The target was the transcription regulator PadR C-terminal domain-containing protein from Bacillota.

Target sequence: MISFRVEIVGNKLEKKYYTLMDDGKAKLNEWIFVPTPELLATKDEFILKLYFIDDKKDGKLEKMFEEQIMLHQEKLEHLKFRMQTIFASQKEKELNYGHYLILNHAINREEGYLLWLTDQYIYIEKNEEL

Starting nanobody, numbered sequentially along the chain: QVQLVESGGGLVQAGGSLRLSCTASGRISINYRFAWFRQAPGKEREFLATVRWLSGKTYYMDSVKGRFTISRDKGKNTVYLQMDSLKPEDTAVYYCTAQDIINPDDEYWGQGTQVTVSS

Co-folded model of the target and the binder:
């Protein structure tokens, strides 16, 4: 938010500039430290499709999981490559720690997702032989 | 746990071709990638090519791109390295590896197979 007031001499202009910068900095700091009280659900189209699968023996299920595994394998290796390239040293991590945490979170999420997909795919594949 | 056995090595004349096989026994994870390395006497081990078990997606080092082809046959639990236009500098022990994409510390190596290219 910008508060605006014009003064006739240079001192007046200096006051205006300080008010704008201080107000902007204060608002950013206030926003950063406001608690984030809600855990918002993210939309995942693949998970939504599972809502409409009734039977484990449905031939679509194995292929759906296989395709997701291929996509997540690619994503995970891409994210790990970015980690090695962007945050090669402890110094680089410390300089942009928020960005490092974001990338680290993405890697951990993809590892967990891929593990879950893999475990379910193994179970689905075994029962198709029956 | 997977065990890897390479075969198909031997003596071949320069300009010739050779096909290496890597047969896996035990449990192969769909998250494994397989790779070929080689090590010539007195040199460091060199990565050559890799293939993902599930998708078949491949990657090659420039030094062998266009001459070597990595592939896999899920039905035979086997990974191949087709080597064409062989040169004396390709002489080395060739190793097959498998590594888990999720947990890279889960890494397995074969015993190696000797390839010798005569001039």
């Amino acid at each position: 938010m910008i508060s605006f007031r014009v003064e006739i001499v240079g001192n007046k202009l200096e006051k205006k500039y300080y008010t704008l910068m201080d107000d902007g900095k204060a608002k950013l700091n206030e926003w950063i430290f406001v608690p984030t009280p809600e855990l918002l659900a993210t939309k995942d189209e693949f998970i939504l499709k599972l809502y409409f699968i009734d039977d484990k023996k449905d031939g679509k299920l194995e292929k759906m999981f296989e395709e997701q595994i291929m996509l997540h394998q690619e994503k995970l290796e891409h994210l790990k490559f970015r980690m090695q390239t962007i945050f090669a040293s402890q110094k680089e991590k410390e300089l942009n720690y928020g960005h490092y945490l974001i990338l680290n979170h993405a890697i951990n999420r993809e590892e967990g997702y891929l593990l879950w997909l893999t475990d379910q795919y193994i179970y689905i594949e075994k029962n198709e032989e029956l | 746990q997977v065990q890897l056995v390479e075969s198909g090595g031997g003596l071949v004349q320069a300009g010739g071709s050779l096909r290496l096989s890597c047969t896996a026994s035990g449990r192969i994870s769909i998250n494994y990638r397989f790779a070929w390395f080689r090590q010539a006497p007195g040199k460091e081990r060199e990565f050559l090519a890799t293939v993902r078990w599930l998708s078949g997606k491949t990657y090659y080092m420039d030094s062998v791109k266009g001459r070597f082809t990595i592939s896999r046959d899920k039905g035979k639990n086997t990974v191949y390295l087709q080597m064409d236009s062989l040169k004396p500098e390709d002489t080395a022990v060739y190793y097959c590896t498998a590594q888990d994409i999720i947990n890279p510390d889960d890494e397995y190596w074969g015993q190696g197979t000797q390839v010798t290219v005569s001039s």

All structures and outcomes were computed, not measured, with each effect taken from a comparison of predicted interfaces.

## Mutant 1

The binder received tyrosine in place of Lys57 (CDR2), valine in place of Ile101 and arginine in place of Pro104 (both CDR3). Lys57 had formed a salt bridge with target Glu74, while Pro104 grazed target Lys80. Ile101 had rested on target Gln73 and Glu77, its backbone hydrogen-bonded to Lys80.

The mutant was judged a far weaker predicted binder. No reliable complex emerged, and no single change could be blamed.

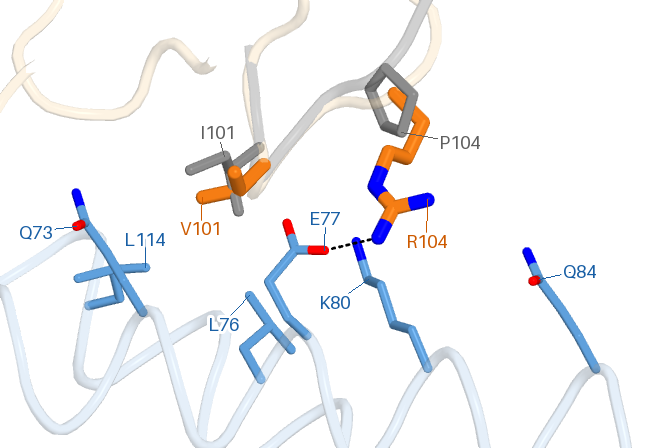
Valine at 101 and arginine at 104 near target Gln73, Glu77 and Lys80, with old side chains gray, new ones orange and target residues blue. Only one of the repeated predictions is pictured each time, with dashes for its possible hydrogen bonds; the text follows the consensus of the predictions, so the two can differ.

## Mutant 2

Glutamate replaced Ile30 and phenylalanine replaced Arg33 in CDR1, alongside asparagine in place of Arg52 in CDR2. Ile30 had packed against target Ile69, Thr118 and Tyr121, with a backbone hydrogen bond to Gln73. Both arginines had paired with target Glu77, and Arg52 also touched Glu74.

The working design remained the better predicted binder by far. The mutant's placement was uncertain, possibly because it brought charge into a hydrophobic patch while removing Glu77's partners.

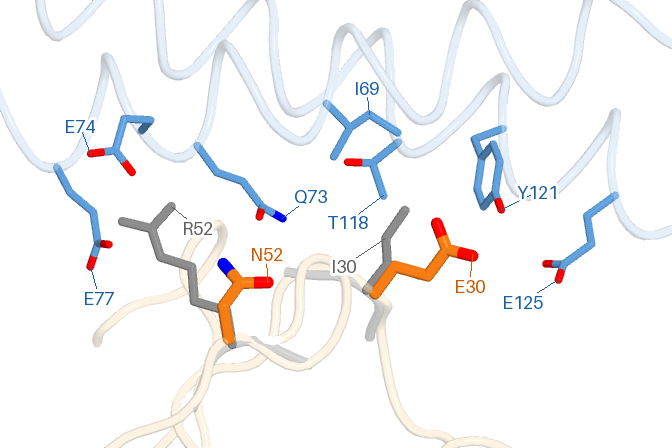
Glutamate at 30 and asparagine at 52, overlaid on the earlier pose, near target Ile69, Glu77 and Tyr121.

## Mutant 3

This mutant had phenylalanine in place of Ile30, threonine in place of Leu54 (CDR2) and alanine in place of Lys57. Leu54 had lain against target Glu66, Ile69 and Met70, sharing Ile69 with Ile30, while Lys57 paired with Glu74.

With these changes, predicted binding fell sharply. No dependable pose was found, although disturbed packing and a lost salt bridge were plausible causes.

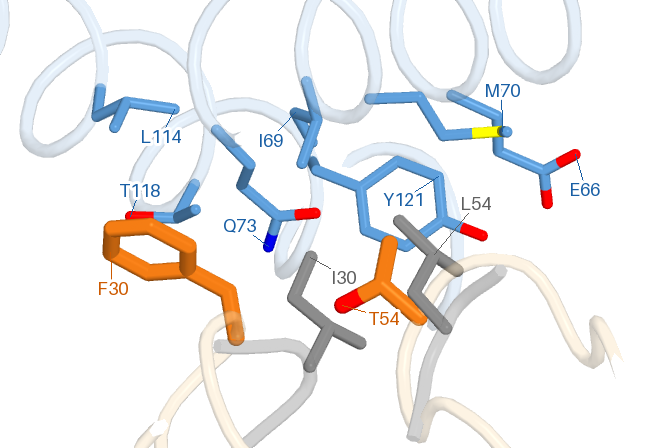
Phenylalanine at 30 and threonine at 54 near target Ile69, Met70 and Tyr121.

## Mutant 4

The only change was glutamate in place of Arg33, a salt-bridge partner of target Glu77.

Predicted affinity appeared far lower than the working design's. The complex could not be modelled confidently, probably because attraction to Glu77 had become repulsion.

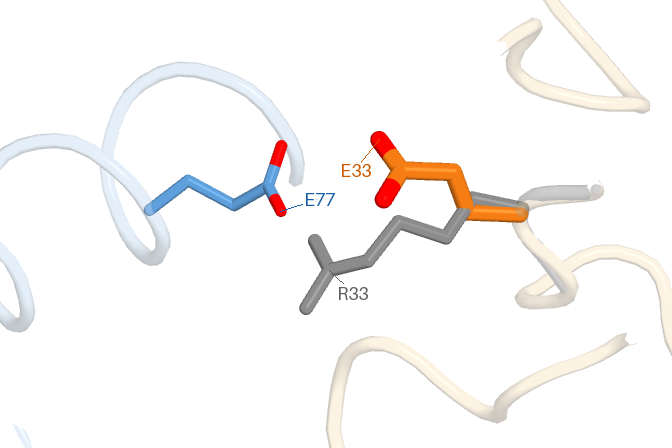
Glutamate at 33, overlaid on the earlier pose, beside target Glu77.

## Mutant 5

Lysine replaced Arg52, alanine replaced Leu54 and arginine replaced Ile102 (CDR3). Arg52 had engaged target Glu74 and Glu77, and Leu54 had covered Glu66, Ile69 and Met70. Ile102 had packed against target Leu114 and Leu115, its backbone bonded to Lys80.

The combination rated as a loss for predicted binding. Lys52 formed salt bridges with Glu74 and Glu77, but Ala54 reached only Met70 and Arg102 only Leu114. Binder Ile30 and Ile101 also shed contacts. Poorer hydrophobic packing likely outweighed a new salt bridge between binder Lys74 and target Glu66.

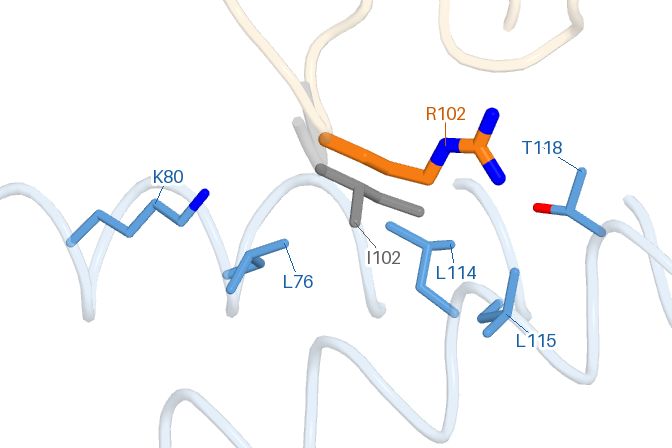
Arginine at 102 near target Lys80, Leu114 and Leu115.

## Mutant 6

Tryptophan was placed at 54, where leucine had contacted target Glu66, Ile69 and Met70.

The working design was predicted to bind far better than this mutant. No credible pose resulted, suggesting that the large, rigid ring did not fit against this stretch of helix.

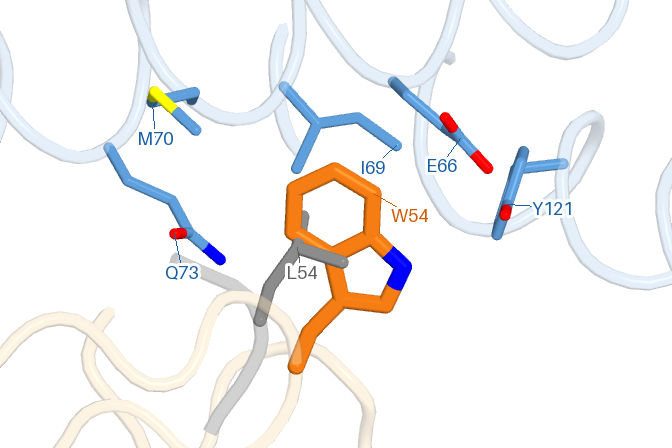
Tryptophan at 54 near target Glu66, Ile69 and Met70.

## Mutant 7

Tryptophan replaced Pro104, which had made only glancing contact with target Lys80.

With tryptophan in place, predicted binding rose, and the mutant became the working design. Trp104 lay against target Lys80 and Gln84, and binder Ile102 gained contact with target Leu76, although Ile101 lost its backbone bond to Lys80. The broad ring probably covered the hydrocarbon parts of side chains that proline had left exposed.

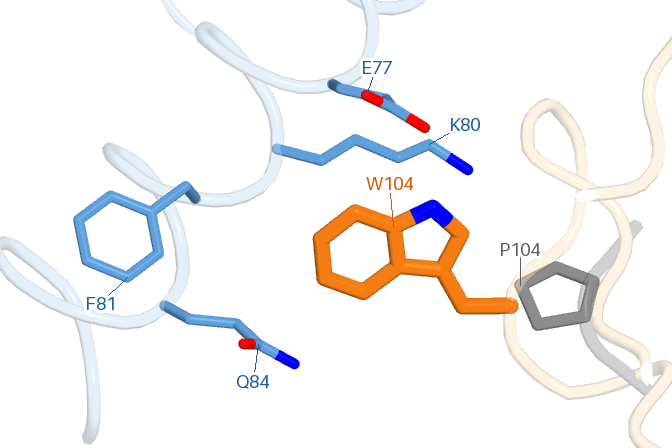
Tryptophan at 104 near target Lys80, Phe81 and Gln84.

## Mutant 8

This mutant carried asparagine in place of Ile101, which had rested on target Gln73 and Glu77.

Its modelled affinity was lower than the working design's. Asn101 hydrogen-bonded to the backbone of Gln73, but the former packing disappeared, as did Ile102's contact with target Leu76. The bond apparently did not compensate for the lost nonpolar surface.

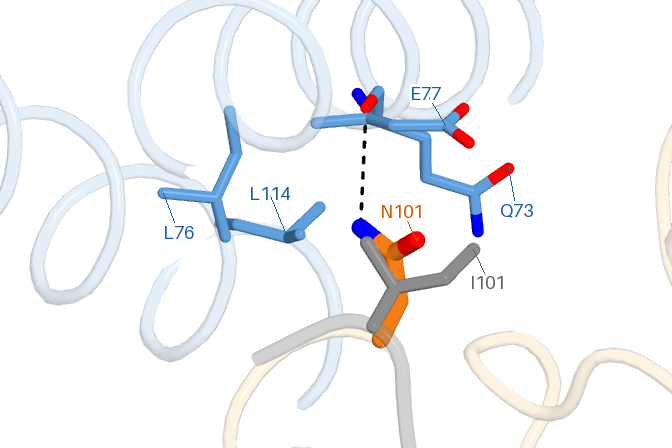
Asparagine at 101 near target Gln73, Leu76 and Glu77.

## Mutant 9

Proline replaced Ile30, lysine replaced Arg52 and asparagine replaced Ser55 (CDR2). Ile30 had touched target Ile69, Thr118 and Tyr121, Arg52 had paired with Glu74 and Glu77, and Ser55 had contacted Met70.

The set counted as a gain for predicted binding and was carried forward. Pro30 kept the backbone bond to target Gln73 and exchanged Ile69 for Ile122, while binder Leu54 reached target Tyr121. Lys52 preserved the salt bridges, and Asn55 stayed on Met70. Repacking may have helped, but no change was isolated.

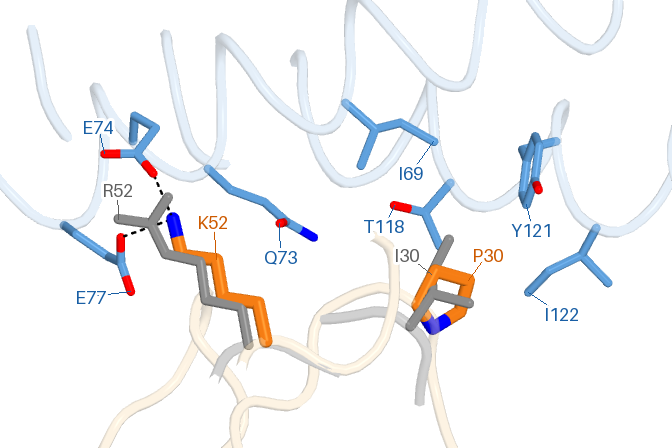
Proline at 30 and lysine at 52 near target Glu74, Glu77, Tyr121 and Ile122.

## Mutant 10

Isoleucine returned in place of Pro30 and serine in place of Asn55, together with isoleucine in place of Asp106 (CDR3). Pro30 had contacted target Thr118, Tyr121 and Ile122, and Asn55 Met70, whereas Asp106 had no persistent partner.

The mutant was predicted to outperform the working design and replaced it. Ile30 and Ser55 resumed their original contacts, Leu54 left target Tyr121, and Ile106 had no lasting contact. The contacts did not explain the gain, though removing an acid might have suited this glutamate-rich surface.

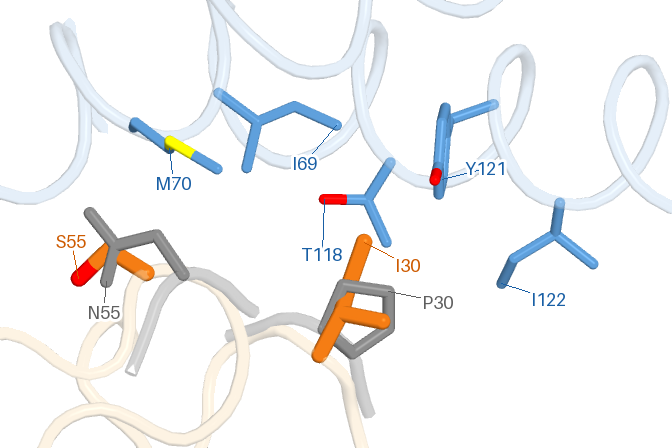
Isoleucine at 30 and serine at 55 near target Ile69, Met70 and Tyr121.

## Mutant 11

Glycine replaced Arg33, arginine replaced Lys52 and tyrosine replaced Trp104. Arg33 had paired with target Glu77, Lys52 with Glu74 and Glu77, and Trp104 had covered Lys80.

With these changes, computed binding fell steeply. Arg52 and Tyr104 kept their predecessors' contacts, but Gly33 made no stable contact. Losing the Arg33 salt bridge was the likeliest cause, consistent with mutant 4.

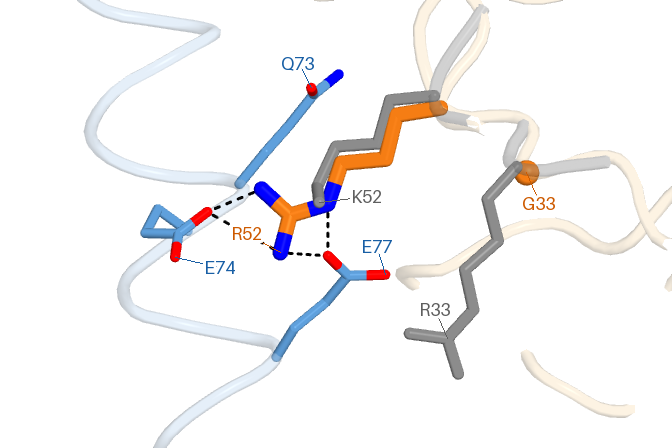
Arginine at 52 and glycine at 33 near target Gln73, Glu74 and Glu77.

## Mutant 12

Alanine replaced Thr58, a CDR2 residue without sustained target contact.

Predicted affinity appeared about the same, and the change was not retained. Ala58 likewise stayed clear of the target, which probably explained the tolerance.

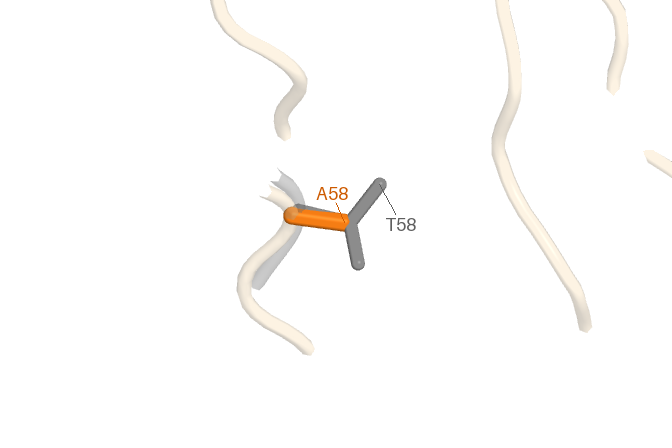
Alanine at 58, with no target residue close enough to draw.

## Mutant 13

Proline replaced Ile102, which by then packed against target Leu76, Glu111, Leu114 and Leu115, with its backbone bonded to Lys80.

The change was classed as a loss for predicted binding. Pro102 kept the hydrogen bond but packed only against Leu114. Its compact ring seemed unable to fill the leucine-lined patch.

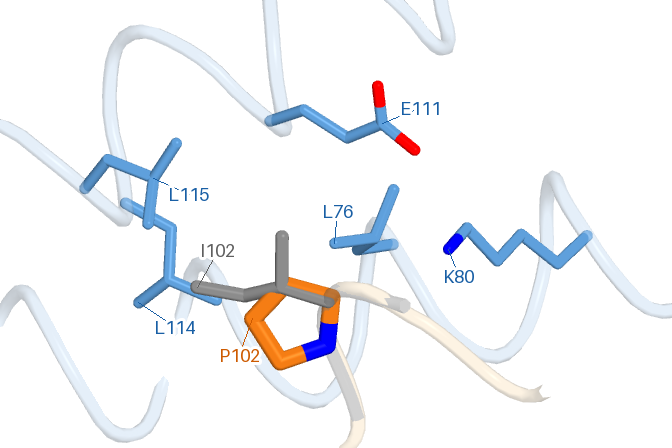
Proline at 102 near target Leu76, Lys80, Leu114 and Leu115.

## Mutant 14

The mutant had phenylalanine in place of Ser55, lysine in place of Ile102 and glycine in place of Trp104. The old residues had contacted target Met70, the leucine patch and Lys80, respectively.

The working design stayed far ahead in predicted binding. No trustworthy pose was obtained. Charge among the leucines and loss of the tryptophan ring could each have contributed.

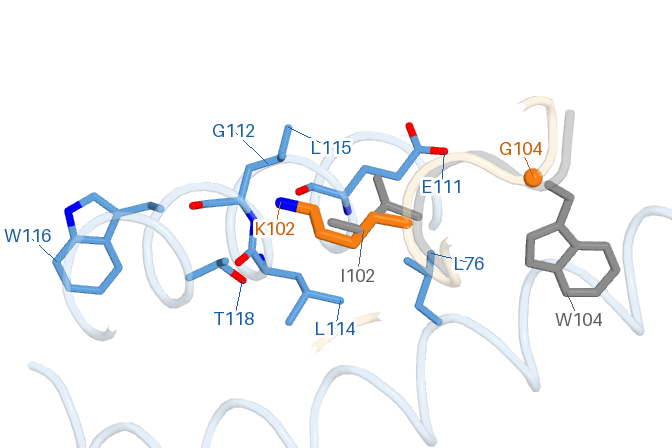
Lysine at 102 and glycine at 104, overlaid on the earlier pose, with target Leu76, Leu114 and Leu115.

## Mutant 15

Alanine replaced Ser55, glutamine replaced Ile101 and methionine replaced Ile102. Ser55 had touched target Met70, Ile101 Gln73 and Glu77, and Ile102 the leucine patch.

With these in place, predicted binding dropped markedly. Ala55 still met Met70, but Gln101 lost Glu77 and Met102 lost Leu76. These modest losses only partly explained the drop; flexible side chains may have fitted less snugly than branched isoleucines.

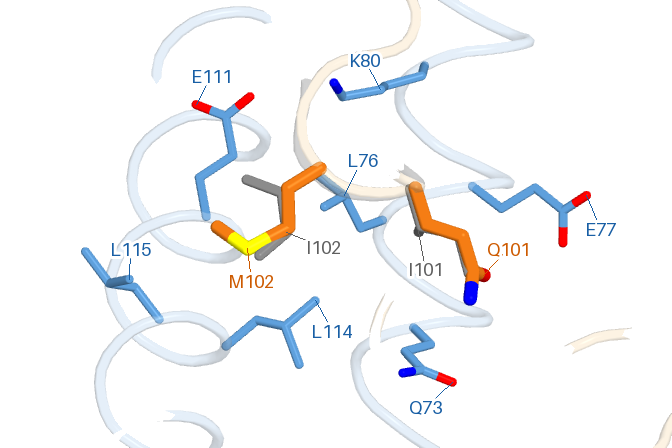
Glutamine at 101 and methionine at 102 near target Gln73, Leu76, Glu77 and Leu114.

## Mutant 16

Tyrosine replaced Lys52, alanine replaced Thr58 and leucine replaced Ile106. Only Lys52 had steadily engaged the target, through Glu74 and Glu77.

Modelled affinity appeared roughly level, so the working design was kept. Tyr52 packed against target Gln73 and Glu74 and hydrogen-bonded to Glu77, while binder Tyr59 gained a hydrogen bond to Glu74. These contacts may have offset the lost salt bridges. Ala58 and Leu106 made no lasting contacts.

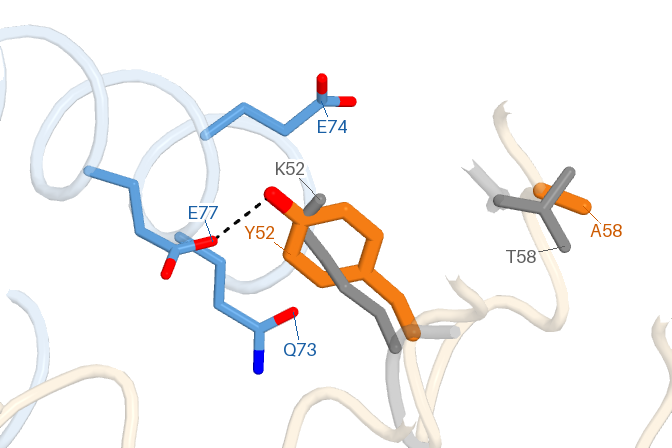
Tyrosine at 52 and alanine at 58, with target Gln73, Glu74 and Glu77.

## What the predictions favored

The best design overall was mutant 10, which carried Lys52, Trp104 and Ile106. It was predicted to bind far better than the starting nanobody, with moderate confidence in its interface.

Final sequence: QVQLVESGGGLVQAGGSLRLSCTASGRISINYRFAWFRQAPGKEREFLATVKWLSGKTYYMDSVKGRFTISRDKGKNTVYLQMDSLKPEDTAVYYCTAQDIINWDIEYWGQGTQVTVSS

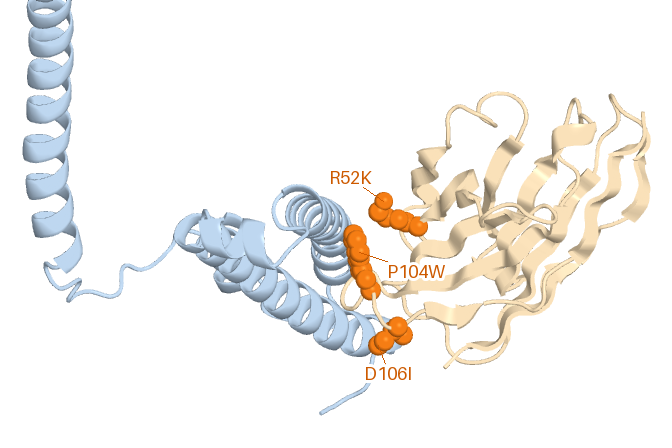
The final complex, with the target pale blue, the binder pale orange and side chains differing from the start as orange spheres.

The predictions favored a binder that met the target's helical face with charge at its acidic center and close-fitting hydrophobic residues on either side. Arg33 against target Glu77 was present in every well-performing design, as was Lys57 against Glu74. Position 52 accepted arginine, lysine or, alongside other changes, hydrogen-bonding tyrosine.

On one flank, isoleucine or proline at 30 and leucine at 54 suited target Ile69, Met70 and Tyr121. Binder Asn31, never varied, hydrogen-bonded to target Gln73 and Thr118. Toward the other flank, isoleucine was preferred at 101 over target Gln73 and Glu77, and at 102 among Leu76, Leu114 and Leu115. Tryptophan at 104, covering target Lys80, was the only change that improved predicted binding when tested alone.

Changes to avoid, according to the predictions, were glutamate at 33, tryptophan at 54, asparagine at 101 and proline at 102. Charged residues at 30 or 102 and smaller ones at 54 also looked unfavorable, although they were tested only in combination.